Scientist: The target is a PhoU domain-containing protein from Streptomyces.

Target sequence: MYPLALTERGSRPRPIAPWSPPLDADGLARVARRLRSTRSLETILDDVGDVLGDQAPLEAEFGDLAERLRGGLTVLVDIAVAVEESDAQVAALVQRGLILRAAVMPDDSRRALGYLRRMAGLTNALLERLAETRTVRSVA

Starting binder: STRRERDIREALDELTAVREAAPVVKRQILASGHSEEEKVQWIAKIDRTEAEEEQRLNDAKAA

In silico complex, binder last:
Amino acid sequence: MYPLALTERGSRPRPIAPWSPPLDADGLARVARRLRSTRSLETILDDVGDVLGDQAPLEAEFGDLAERLRGGLTVLVDIAVAVEESDAQVAALVQRGLILRAAVMPDDSRRALGYLRRMAGLTNALLERLAETRTVRSVA
Amino acid sequence: STRRERDIREALDELTAVREAAPVVKRQILASGHSEEEKVQWIAKIDRTEAEEEQRLNDAKAA
Repeated sequence: MYPLALTERGSRPRPIAPWSPPLDADGLARVARRLRSTRSLETILDDVGDVLGDQAPLEAEFGDLAERLRGGLTVLVDIAVAVEESDAQVAALVQRGLILRAAVMPDDSRRALGYLRRMAGLTNALLERLAETRTVRSVA
Repeated sequence: STRRERDIREALDELTAVREAAPVVKRQILASGHSEEEKVQWIAKIDRTEAEEEQRLNDAKAA
């Protein structure tokens, strides 16, 4: 219906469906679920970055970081199981994740950091693969 | 009763979700390219939805 002569001057972009907001309780609840999921994914990425970044985390933070990374890995595994993800790489990462999550973090600071970096690396790999299979929202 | 407690919990969960989402959707509406009349109407509808969920919770408590 829109005689948008201004938009037909060459290679035409795909028509953009008119956006309309969710206005009812069900639609708003779906938004709330996405917001909670997005915050979880962002938190996971922050924790991974704290461990894998240029500065090693402080030893005083190791226990808390381990708990948070285990929680993040659990969230990703639960998502993969809930959607019955069949991707072979996801399956392999889930298996490795469950093994690493069950392991006790070493008492030695250097070995504990190694444990944290393995956990963060695995968590990041699983998140990236789930984004590639479009099971979760793609994150940069 | 157990049923009453369940109804209250469900109404509270739904109201909580609406309250969490409403400001986000309102910001999206205000940032959109739609007319000011549409934006006002949509924001009012979201407010009405929230009020309906509040009433649903109040009704569950009064049962």

Colleague: All structures and binding effects here are computed, not measured.

Scientist: In the first round, does p.Glu20Arg + p.Ser32Asp reduce the binder's affinity for the target?

Colleague: Yes, predicted affinity falls sharply. In the starting binder, Glu20 on helix 1 forms salt bridges with target Arg36 and Arg39, while Ser32 in the loop rests against target Trp19. The variant has no reliable placement. Arginine facing arginines may be repelled, and aspartate may suit the aromatic ring poorly, but the effects can't be separated. The starting design remains the template for further swaps.

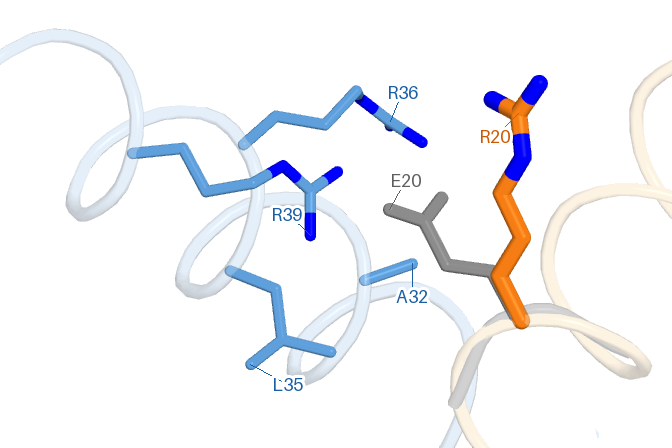
Binder swap p.Glu20Arg is overlaid near target Arg36 and Arg39, with the old side chain gray, the new one orange and target residues blue. The close-ups each come from a single predicted structure, whose polar contacts are dashed; the text goes by what most predictions agree on, which may be fewer bonds.

Scientist: Is it true that p.Arg4His + p.His34Lys would leave binding unaffected?

Colleague: Yes, predicted binding is essentially unaffected. Binder position 4, on helix 1, makes no lasting contact either way. The binder's loop residue His34 lies against target Trp19 and hydrogen-bonds to its backbone, whereas lysine only grazes it. The contacts don't explain why that loss costs so little. The template stays.

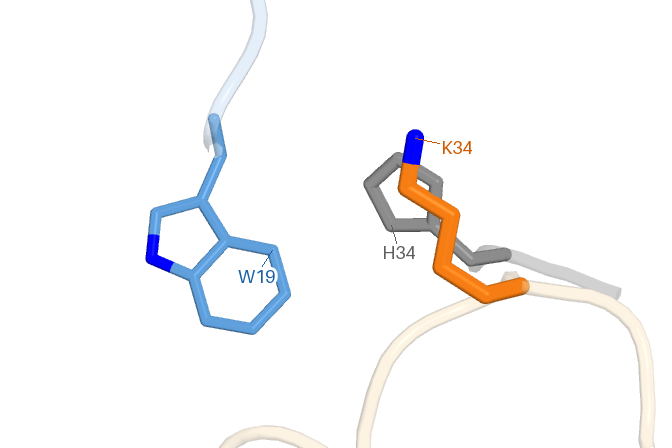
Binder swap p.His34Lys appears beside target Trp19.

Scientist: Tell me whether p.Glu14Phe + p.Ile29Phe tends to improve or spoil binding.

Colleague: It is predicted to spoil it badly. On binder helix 1, Glu14 has no steady partner, while Ile29 nestles against target Trp19 and Pro21. The variant can't be placed with confidence. A rigid ring at 29 might crowd those residues, though either phenylalanine could be responsible.

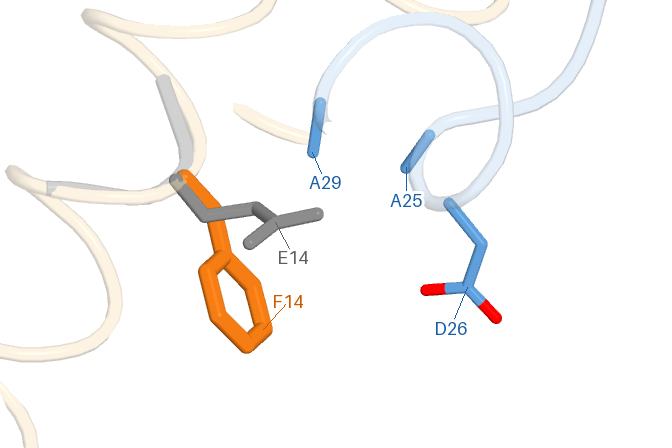
Binder swap p.Glu14Phe is overlaid near target Ala25, Asp26 and Ala29.

Scientist: Does p.Glu14Met + p.Trp42Phe reduce affinity?

Colleague: No, it raises predicted affinity. Binder Met14 reaches target Ala25 and Ala29, small nonpolar residues that plausibly suit it better than a charged glutamate. On binder helix 2, Phe42 keeps the tryptophan's contacts with target Pro21 and Leu23. The added packing may explain the gain, but this round isolates neither swap. Both enter the template.

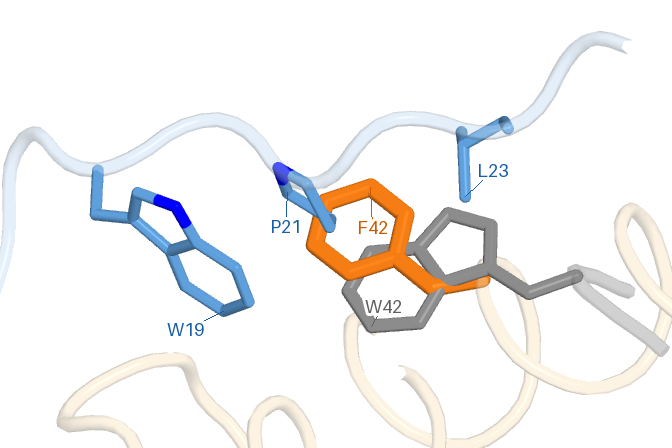
Binder swap p.Trp42Phe appears with target Trp19, Pro21 and Leu23.

Scientist: Would p.Glu20Ile + p.Ser32Pro leave binding unaffected?

Colleague: No, modelled binding drops steeply, and no dependable complex emerges. Isoleucine can't keep binder Glu20's salt bridges to target Arg36 and Arg39. Proline restricts the backbone and might distort the binder's loop where Ser32 meets target Trp19. This round alone can't say which matters.

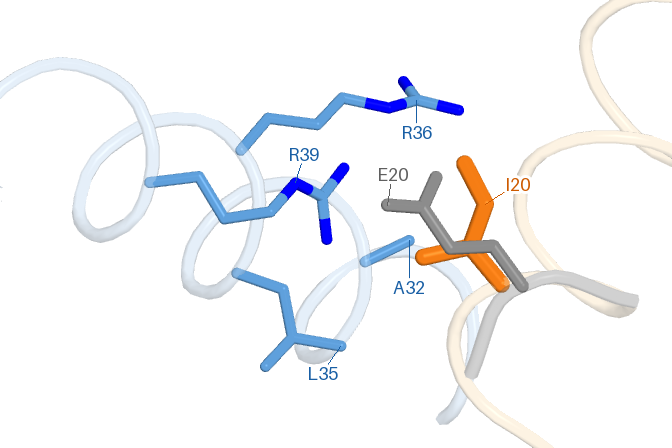
Binder swap p.Glu20Ile is overlaid near target Ala32, Leu35, Arg36 and Arg39.

Scientist: Does p.Met14Ile + p.Glu20Gln tend to improve or spoil binding?

Colleague: It spoils predicted binding severely, leaving the binder's position uncertain. Neutral glutamine gives up the charge pairing with target Arg36 and Arg39. Isoleucine, shorter than methionine and branched near the backbone, may fit less well against target Ala25 and Ala29. Either could contribute, and neither is kept.

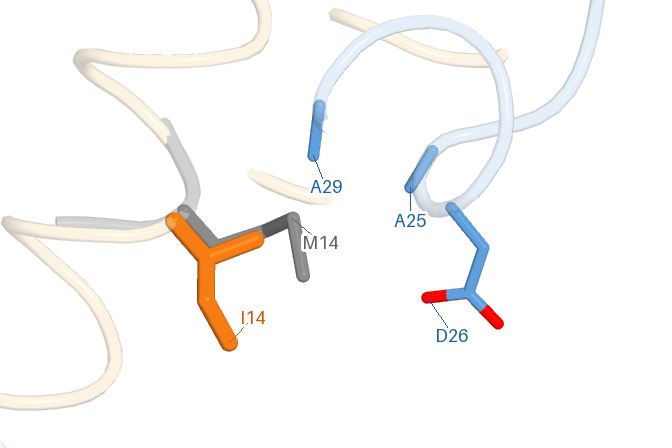
Binder swap p.Met14Ile is overlaid near target Ala25, Asp26 and Ala29.

Scientist: Does p.Glu20Ile + p.Lys45Gln reduce affinity?

Colleague: No, computed affinity rises, and both swaps join the template. Binder Ile20 trades the salt bridges for packing against target Ala32, Arg36, Ile79 and Ala82, a largely nonpolar patch. Its neighbours on helix 1 engage too: binder Arg19 meets target Ala82, binder Pro23 meets target Asp78, and binder Arg27 forms a salt bridge with that aspartate. On binder helix 2, Gln45 touches target Leu23 as lysine does.

The new contacts suggest that Ile20 helps, although Gln45 may share the credit. Since isoleucine is tolerated here, proline becomes the likelier culprit in the earlier pairing.

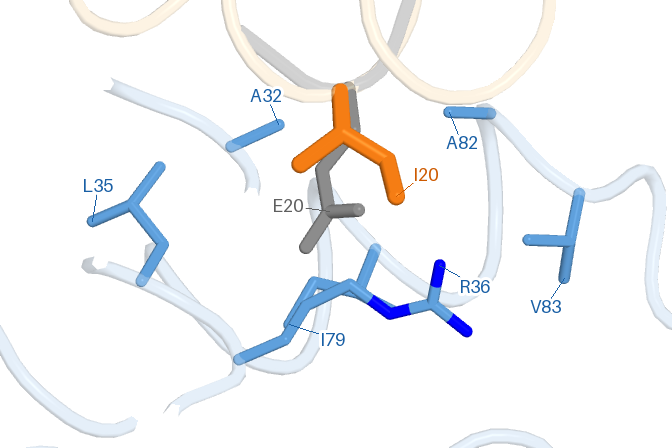
Binder swap p.Glu20Ile is overlaid near target Ala32, Arg36, Ile79 and Ala82.

Scientist: Is it true that p.Ile46Phe would leave binding unaffected?

Colleague: No, binding is expected to drop greatly. Binder Ile46, on helix 2, sits against target Leu23, a natural match between aliphatic side chains. Phenylalanine yields no trustworthy arrangement. It is also hydrophobic, so size or shape is probably the difficulty.

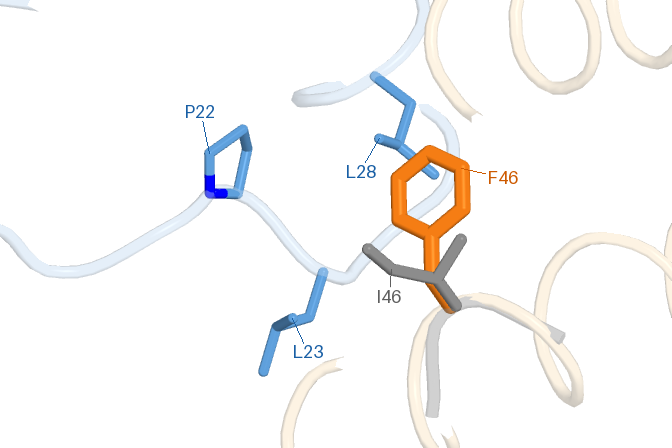
Binder swap p.Ile46Phe is overlaid near target Pro22, Leu23 and Leu28.

Scientist: Let me know whether p.Arg27Asn + p.His34Glu tends to improve or spoil binding.

Colleague: It is predicted to spoil it heavily, with no clear binding position. Asparagine can't reproduce binder Arg27's salt bridge to target Asp78. Glutamate replaces binder His34, which in this template touches target Pro18 and hydrogen-bonds to the backbone of target Trp19. The earlier tolerance of lysine at 34 points toward the lost bridge, but a negative charge there could behave differently.

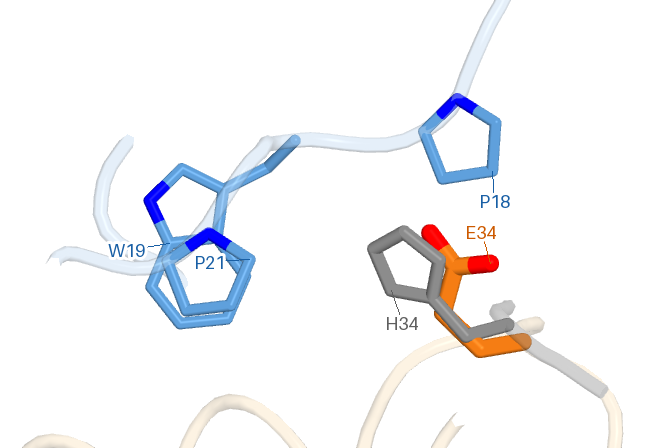
Binder swap p.His34Glu is overlaid near target Pro18, Trp19 and Pro21.

Scientist: Does p.Phe42Trp reduce affinity?

Colleague: No, it raises predicted affinity, so tryptophan returns to the template. Both rings contact target Pro21 and Leu23, so the partners alone don't explain the gain; the broader indole may cover them more fully. This also suggests that binder Met14 drives the gain in its earlier pairing with Phe42, although the template now differs.

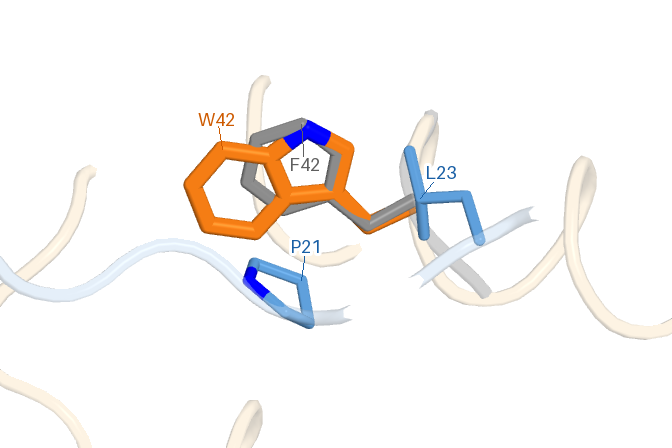
Binder swap p.Phe42Trp appears with target Pro21 and Leu23.

Scientist: Would p.Ala21Ile leave binding unaffected?

Colleague: No, modelled binding falls a long way. Binder Ala21, on helix 1, tucks its methyl group against target Leu28, Val31 and Ala32. Isoleucine gives no credible placement, probably because the binder and target helices approach too closely for a larger side chain.

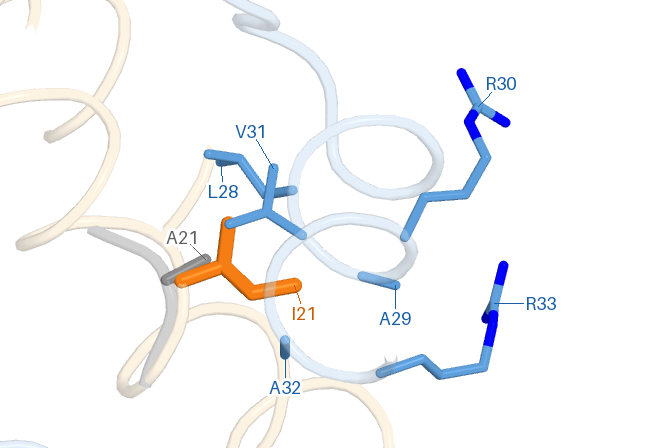
Binder swap p.Ala21Ile is overlaid near target Leu28, Val31 and Ala32.

Scientist: Does p.Arg27Ala tend to improve or spoil binding?

Colleague: It spoils predicted binding severely. Alanine loses the salt bridge to target Asp78 and finds no steady partner. Other contacts go too: binder Ile20 with target Ala82, binder Pro23 with target Asp78, and binder Ile29 with target Trp19. The long, positive arginine therefore seems to hold this stretch of helix 1 in place.

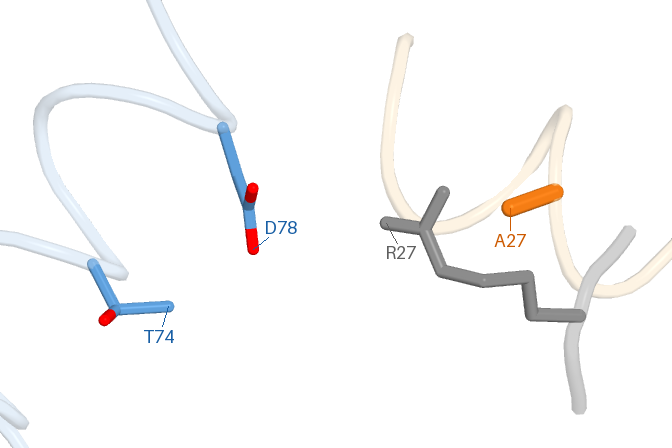
Binder swap p.Arg27Ala appears with target Thr74 and Asp78.

Scientist: Does p.Trp42Asn reduce affinity?

Colleague: Yes, computed affinity is far lower, and the complex is uncertain. Small, polar asparagine presumably can't cover target Pro21 and Leu23 as binder Trp42 does. Together with the phenylalanine result, this suggests that a broad nonpolar face is valuable here.

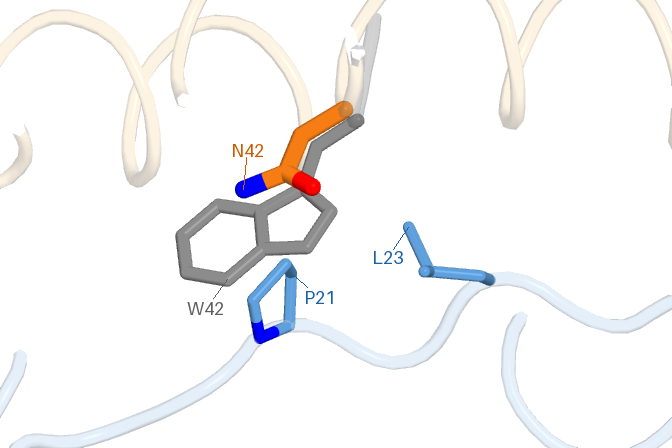
Binder swap p.Trp42Asn is overlaid near target Pro21 and Leu23.

Scientist: Is it true that p.Ala21Met would leave binding unaffected?

Colleague: No, predicted binding drops sharply, again without a reliable placement. Methionine is flexible and unbranched, yet it fares poorly just as isoleucine does. The shared problem is likely bulk, with little room for more than alanine against target Leu28, Val31 and Ala32.

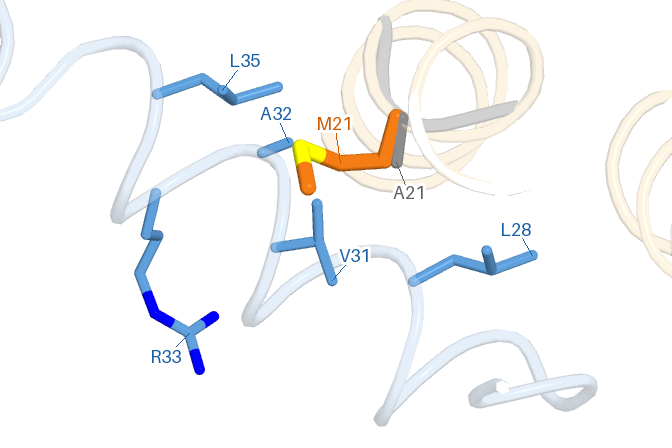
Binder swap p.Ala21Met is overlaid near target Leu28, Val31, Ala32 and Leu35.

Scientist: Tell me whether p.Ile20Glu + p.Glu38Gln tends to improve or spoil binding.

Colleague: It is expected to spoil it greatly. Binder Glu20 still touches target Ala32 and regains the salt bridges to target Arg36 and Arg39, but loses target Ile79 and Ala82. Binder Pro23 and Arg27 also let go of target Asp78. Binder position 38, on helix 2, has no stable contact in either form. That makes position 20 the likelier cause: its restored bridges apparently can't repay the loss of the wider interface.

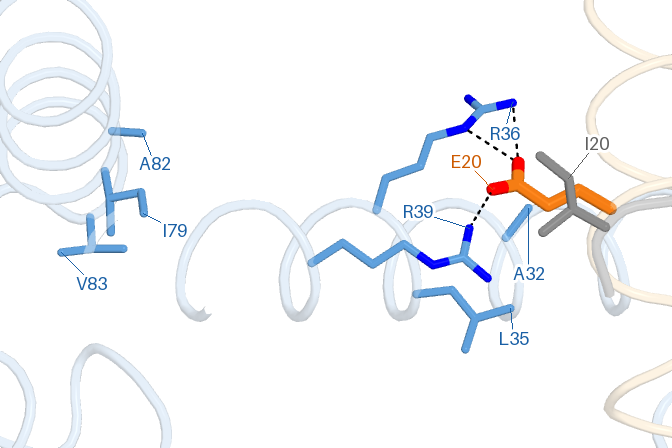
Binder swap p.Ile20Glu appears with target Arg36, Arg39, Ile79 and Ala82.

Scientist: Does p.Ile29Met reduce affinity?

Colleague: Yes, predicted affinity falls steeply. Binder Ile29, late in helix 1, lies against target Trp19 and Pro21. Methionine only brushes the tryptophan and loses the proline, and the binder shifts on the target. Isoleucine's compact, branched shape may give support that a flexible chain doesn't.

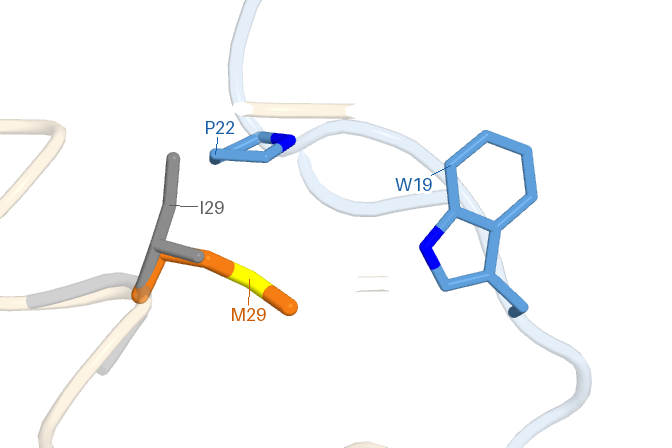
Binder swap p.Ile29Met is overlaid near target Trp19 and Pro22.

Scientist: Which design comes out best overall?

Colleague: The template carrying p.Glu14Met + p.Glu20Ile + p.Lys45Gln, with its original Trp42 restored. It is predicted to bind far better than the start, through a confidently modelled interface.

Final binder: STRRERDIREALDMLTAVRIAAPVVKRQILASGHSEEEKVQWIAQIDRTEAEEEQRLNDAKAA

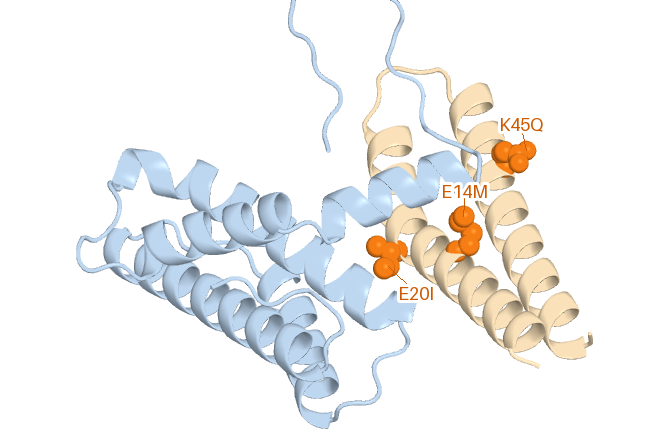
The whole final complex shows the target in pale blue, the binder in pale orange and side chains that differ from the start as orange spheres.

Scientist: So what does this target want from a binder?

Colleague: The predictions favor closely fitted nonpolar packing, supported by a well-placed salt bridge. On binder helix 1, that means small Ala21 against target Leu28, Val31 and Ala32, positive Arg27 opposite target Asp78, and branched Ile29 against target Trp19 and Pro21. They also favor binder Ile20 reaching target Ile79 and Ala82, and binder Met14 over target Ala25 and Ala29, though the evidence for both comes from paired swaps. On binder helix 2, broad Trp42 and aliphatic Ile46 are preferred against the target's loop around Leu23.

On the binder, the predictions argue against extra bulk at 21, phenylalanine at 46, methionine at 29, a small polar residue at 42 and losing arginine at 27. Restoring glutamate at 20, or placing proline or aspartate at 32, also looks unfavorable, though none of those swaps appears alone.